Student: What surface of the target, a DUF779 domain-containing protein from Curtobacterium, does this nanobody come to cover?

Tutor: Several strands and their neighbouring loops. Every structure and binding change here comes from computation, not from the lab.

Student: Here are the sequences, numbered straight through each chain, without antibody numbering.

Target: MKSIEALRMPRPGERAIVDALADVAQGESTNALRQQAATMLVAANCGCGCGSFNVSLTEPVPAAAAEEVPTLVSSEPAIEVLPVFSPSGRLASVEVTYFLDEARGVPAPGSLMLGPSG

Starting nanobody: QVQLVESGGGSVQAGGSLRLSCAASGSTSSIYYMGWFRQAPGKEREGVAALRVANGTGYYANSVKGRFTVSLDNAKNTVYLQMNSLKPEDTALYYCAAIVSRYRSSRPYRQWDYWGQGTQVTVSA

In silico complex, binder last:
Amino acid sequence: MKSIEALRMPRPGERAIVDALADVAQGESTNALRQQAATMLVAANCGCGCGSFNVSLTEPVPAAAAEEVPTLVSSEPAIEVLPVFSPSGRLASVEVTYFLDEARGVPAPGSLMLGPSG
Amino acid sequence: QVQLVESGGGSVQAGGSLRLSCAASGSTSSIYYMGWFRQAPGKEREGVAALRVANGTGYYANSVKGRFTVSLDNAKNTVYLQMNSLKPEDTALYYCAAIVSRYRSSRPYRQWDYWGQGTQVTVSA
């Protein structure tokens, strides 16, 4: 890590998007990701402007399987929200990609639909 | 490291079609997204189309929806932009770009990590 960013509590929108990912997760990853969300702290991004954030989990929590957690998407604007997991199944970041439009931060979960399974 | 090389640009009359290719090489297994951007003289670079590599889902700017299609050939690590019903307004230098895995999102540049040199598309009236 090149810079040390202060860890902080997730903003309501950041917590909400992880909860939405857990709601669409399959198998044991639903409960795993909910437990991860409950302990997560967030590091600020280095100026991306997209609303993506890094996650630090403060306690041992059950692992999630990346293949059990689909993405969330929108077509207008064209957005994908991708959970990124470490090899040990711990949420490491939430990547928000505005493919074709200027980034506007973390989207509201109500504006998203189930994406293709990853 | 990822290298991107575009090809397939050229001149065409309005209403015509072209297919652009973007061949990826290097650490290609780390690529999450590929995209097409364009820049016309005197204008800002704009997004045209993008694709999630894992499943081929495509995303399009409103100005090209219904006319352009992005697709992927996994075996060749090549993304395509099929451009139909071309208009003079589509004239631009077209760039391929890629987003790679983001375990650590501390990279200095915003969202797109790697860029090609571009291929010229010219559409005459």

The start has no reliable placement, so its contacts are unknown. With Y59T+Q111D, in CDR2 and CDR3, is binding tightened or loosened?

Tutor: Loosened, the prediction says. The placement stays uncertain, and neither substitution can be singled out.

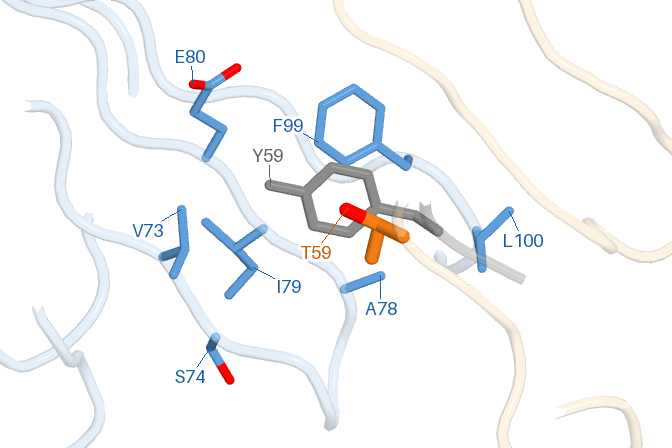
Y59T near target Val73, Ala78 and Phe99, with the old side chain gray, the new orange and the target blue. In every panel, a dashed line is a polar contact in that particular model; a bond that most other predictions lack is treated as absent in the text.

Student: Is binding lost with Y33K+R110Q, in CDR1 and CDR3?

Tutor: No, it's predicted to be preserved, still without dependable contacts. The start remains the working design.

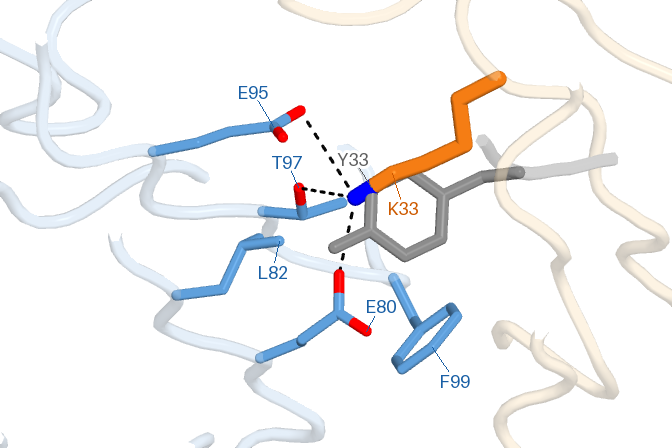
Y33K near target Glu80, Leu82 and Phe99.

Student: Does Y33K alone improve binding, or is it a liability?

Tutor: It's a predicted liability. R110Q may have offset it, though no trustworthy pose shows how.

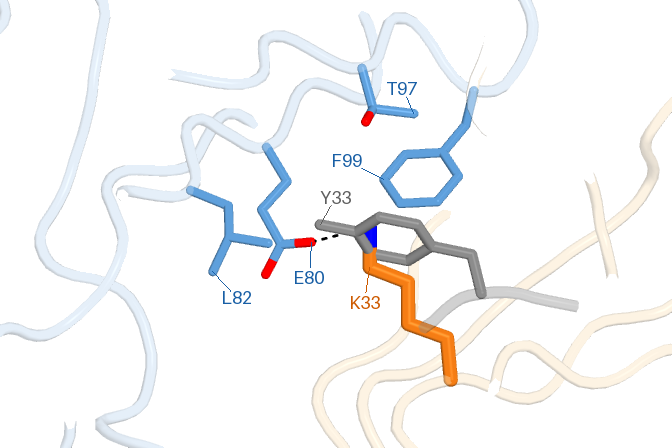
Y33K near target Glu80, Thr97 and Phe99.

Student: Could R102H, in CDR3, boost affinity?

Tutor: No, modelled binding stays about level, and the pose remains unsettled.

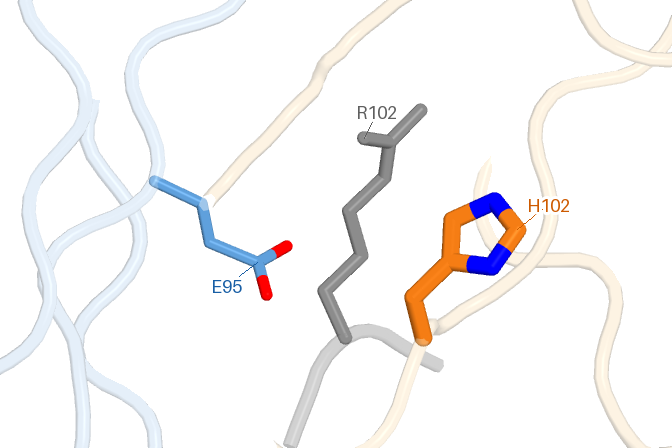
R102H near target Glu95.

Student: Is the neighbouring Y103T variant a stronger binder than the working design?

Tutor: No, it's computed to be equivalent. A pose emerges, with Thr103 grazing target Val84, but we keep the start.

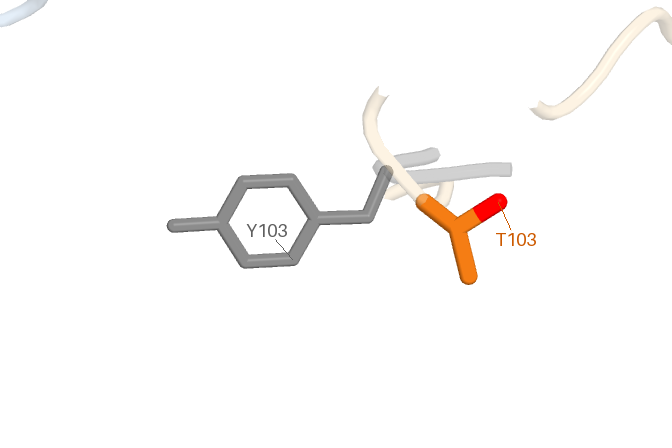
Y103T, with the old binder overlaid on the new pose and no target residue close enough to draw.

Student: With A50F, in CDR2, is binding tightened or loosened?

Tutor: Loosened, by the look of the prediction. The ring may be too bulky, but no reliable contacts back that up.

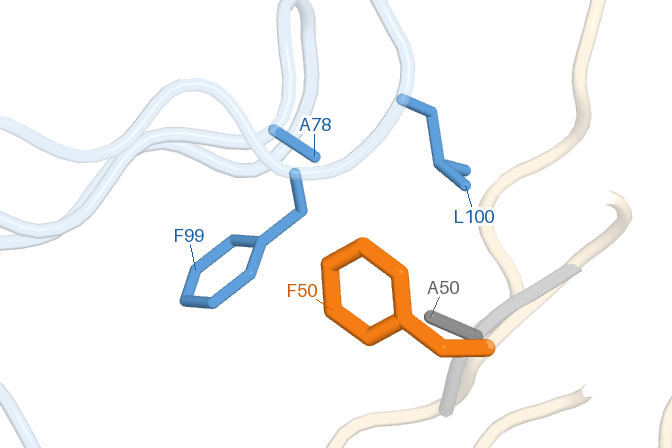
A50F near target Ala78, Phe99 and Leu100, with the old binder overlaid on the new pose.

Student: Thr57, also in CDR2, has no known contacts either. Is binding lost with T57Y?

Tutor: No, the model shows a gain. The nanobody settles with Tyr57 against target Pro116. Aromatic rings stack well on proline, which may anchor the loop. This becomes the working design.

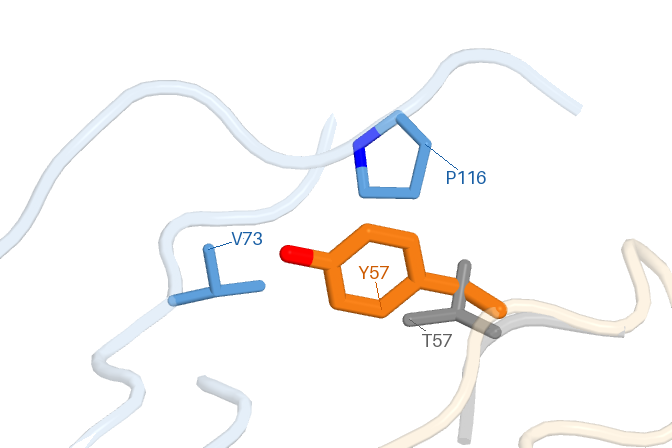
T57Y near target Val73 and Pro116.

Student: Binder Arg52 now lies against target Glu80, forming a salt bridge. Does R52K improve binding, or is it a liability?

Tutor: It improves predicted binding and is kept. Lysine retains both the contact and the bridge, so these don't explain the gain; perhaps its slimmer tip fits more easily.

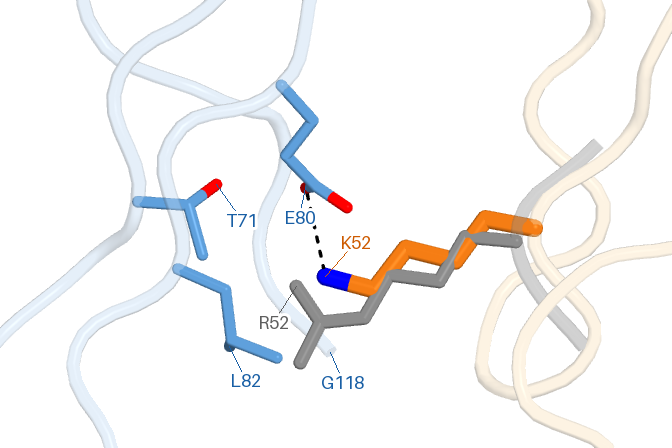
R52K near target Thr71, Glu80 and Leu82.

Student: In CDR3, Pro108 rests on target Ser52, Phe53 and Asn54, and Trp112 on target Phe99. Could P108L+W112Y boost affinity?

Tutor: Yes, a boost is predicted, and both carry forward. The pose shifts: Leu108 makes no lasting contact, binder Tyr32 leaves target Leu82, and Tyr112 hydrogen-bonds to the Phe99 backbone. That bond could help, as could freeing the loop from proline's rigidity; the two effects can't be separated.

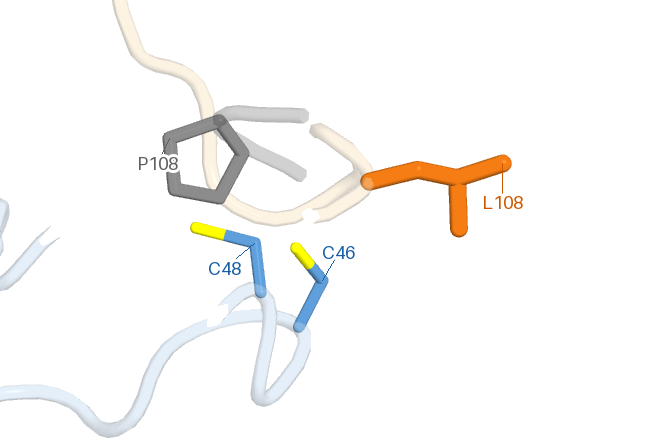
P108L near target Cys46 and Cys48, with the old binder overlaid on the new pose.

Student: Binder Tyr59 touches target Val73, Ala78 and Phe99. Is the Y59N variant a stronger binder?

Tutor: No, far weaker in the model. Asn59 still reaches Ala78 and Phe99 but loses Val73. The nanobody shifts, bringing its Tyr57 onto Val73 and its Arg110 into a salt bridge with target Glu95, without making up the loss. A small polar amide probably covers this hydrophobic patch poorly.

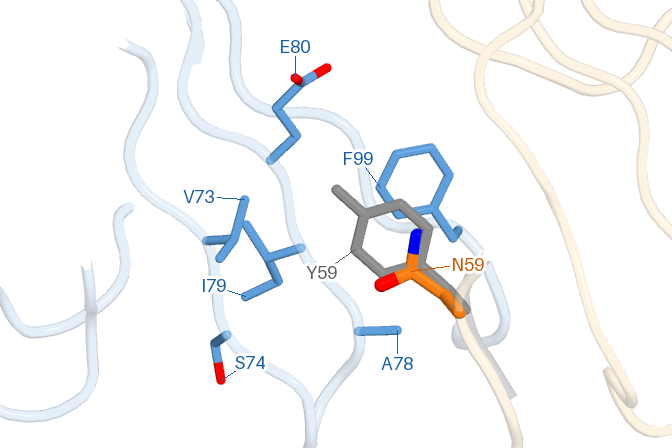
Y59N near target Val73, Ala78 and Phe99.

Student: Binder Tyr33 hydrogen-bonds to target Glu80 and leans on both it and Phe99, while binder Ile99 only brushes target Thr97. With Y33A+I99M, is binding tightened or loosened?

Tutor: Tightened, as predicted, so both join the working design. Ala33 keeps the Phe99 contact, and Met99 fits against Thr97 and Phe99. As the pose adjusts, binder Tyr32 takes over the Glu80 hydrogen bond and meets Phe99, while binder Ala50 reaches target Leu100. Less bulk at 33 and a flexible chain at 99 plausibly allow a snugger fit, though neither earns the credit alone.

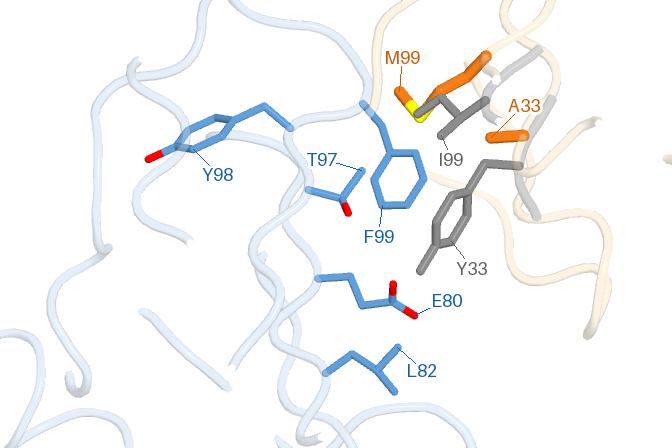
Y33A+I99M near target Glu80, Thr97 and Phe99.

Student: So Tyr32 holds Glu80 and Phe99, and binder Tyr109 sits against target Cys48. Is binding lost with Y32S+Y109F?

Tutor: Yes, computed binding declines. Phe109 touches target Cys46 as well as Cys48, but Ser32 has no stable partner. Serine's short reach seems the likelier cause, although the substitutions come together.

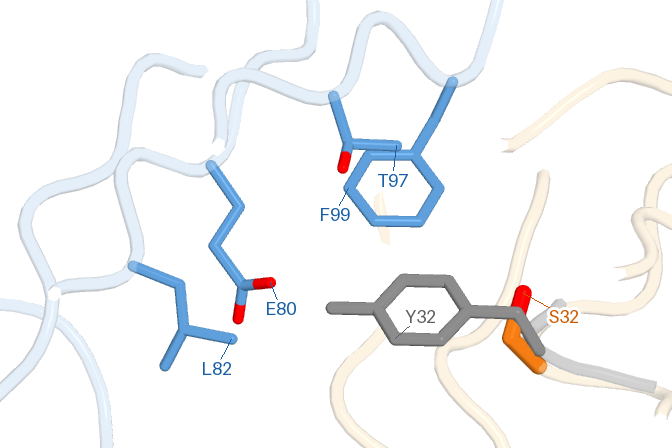
Y32S near target Glu80, Thr97 and Phe99.

Student: Binder Arg104 only skims target Cys46 and Gly47. Does R104F improve binding, or is it a liability?

Tutor: Neither; it's predicted to be neutral. The ring finds no persistent contact, and we keep arginine.

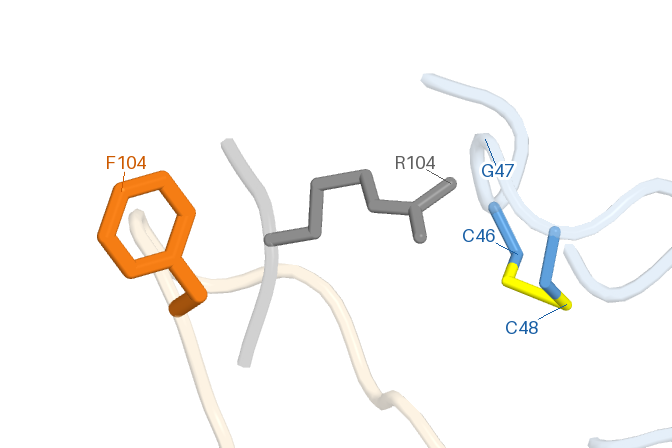
R104F near target Cys46, Gly47 and Cys48.

Student: Could reversing that charge, with R104D, boost affinity?

Tutor: No, binding is expected to stay level, and aspartate makes no lasting contact either. With positive, aromatic and negative side chains faring alike, this position probably contributes little.

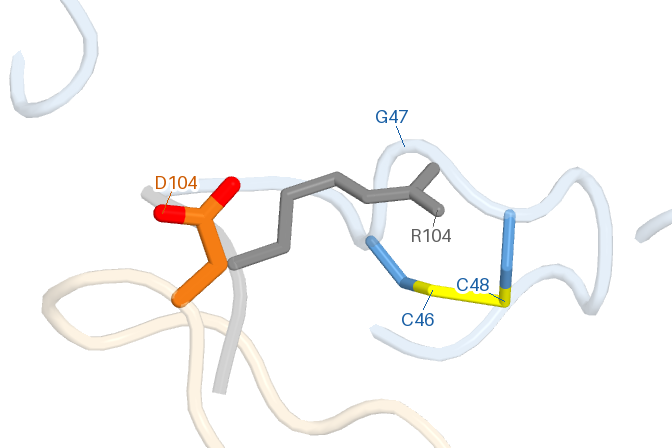
R104D near target Cys46, Gly47 and Cys48.

Student: Back to Tyr59, on target Val73, Ala78 and Phe99. Is the Y59A variant a stronger binder than the working design?

Tutor: No, it's predicted to be far weaker. Ala59 merely grazes target Ala78 and Leu100. In the shifted pose, binder Tyr57 hydrogen-bonds to the target's Ser74 backbone and binder Arg104 meets target Cys50 and Ser52. However, binder Met99 loses target Phe99, and binder Arg107 loses target Asn45 and Cys46. Alanine is nonpolar yet suffers like asparagine, suggesting that the patch needs a broad side chain.

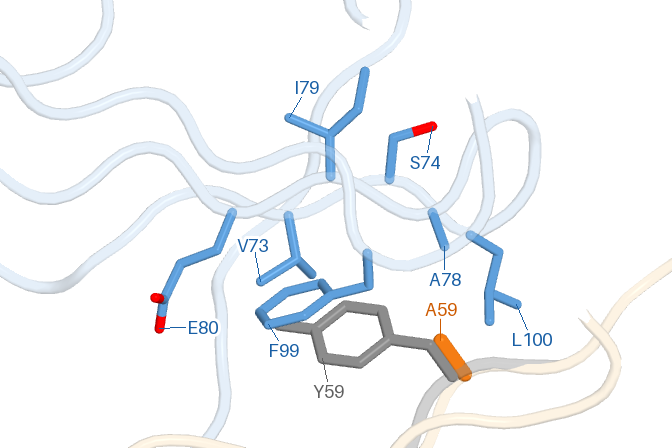
Y59A near target Val73, Ala78 and Leu100.

Student: Which design comes out best overall?

Tutor: The one carrying Y33A+R52K+T57Y+I99M+P108L+W112Y. It has a confidently modelled interface and is predicted to bind far better than the start.

Its sequence: QVQLVESGGGSVQAGGSLRLSCAASGSTSSIYAMGWFRQAPGKEREGVAALKVANGYGYYANSVKGRFTVSLDNAKNTVYLQMNSLKPEDTALYYCAAMVSRYRSSRLYRQYDYWGQGTQVTVSA

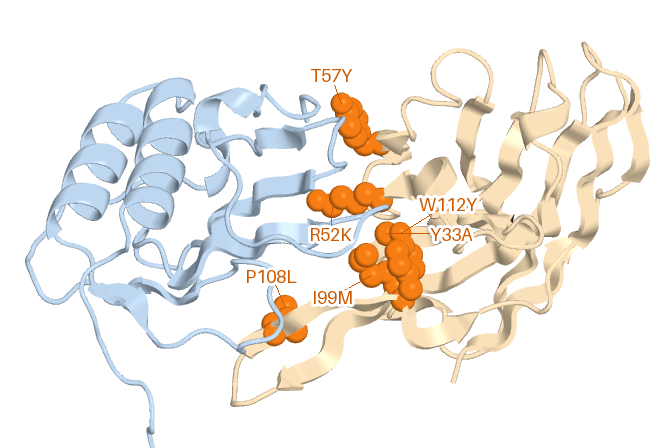
The final complex, with the target pale blue, the binder pale orange and side chains differing from the start as orange spheres.

Student: What does this target want from a binder?

Tutor: The predictions favor surrounding target Phe99 with aromatic and nonpolar side chains: the binder's Tyr32, Ala33, Ala50, Tyr59, Met99 and Tyr112, the last also hydrogen-bonding to its backbone. They favor tyrosine at 57 over target Val73 and Pro116, and at 59 across Val73, Ala78 and Phe99. Target Glu80 suits a salt bridge from Lys52 and a hydrogen bond from Tyr32. Binder Arg107 and Tyr109 cover the target loop from Asn45 to Cys48, while position 104 looks tolerant.

Above all, the predictions argue against shrinking Tyr59. More tentatively, they discourage serine at 32, seen only in a pair, and lysine at 33 or phenylalanine at 50, both judged before the pose settles.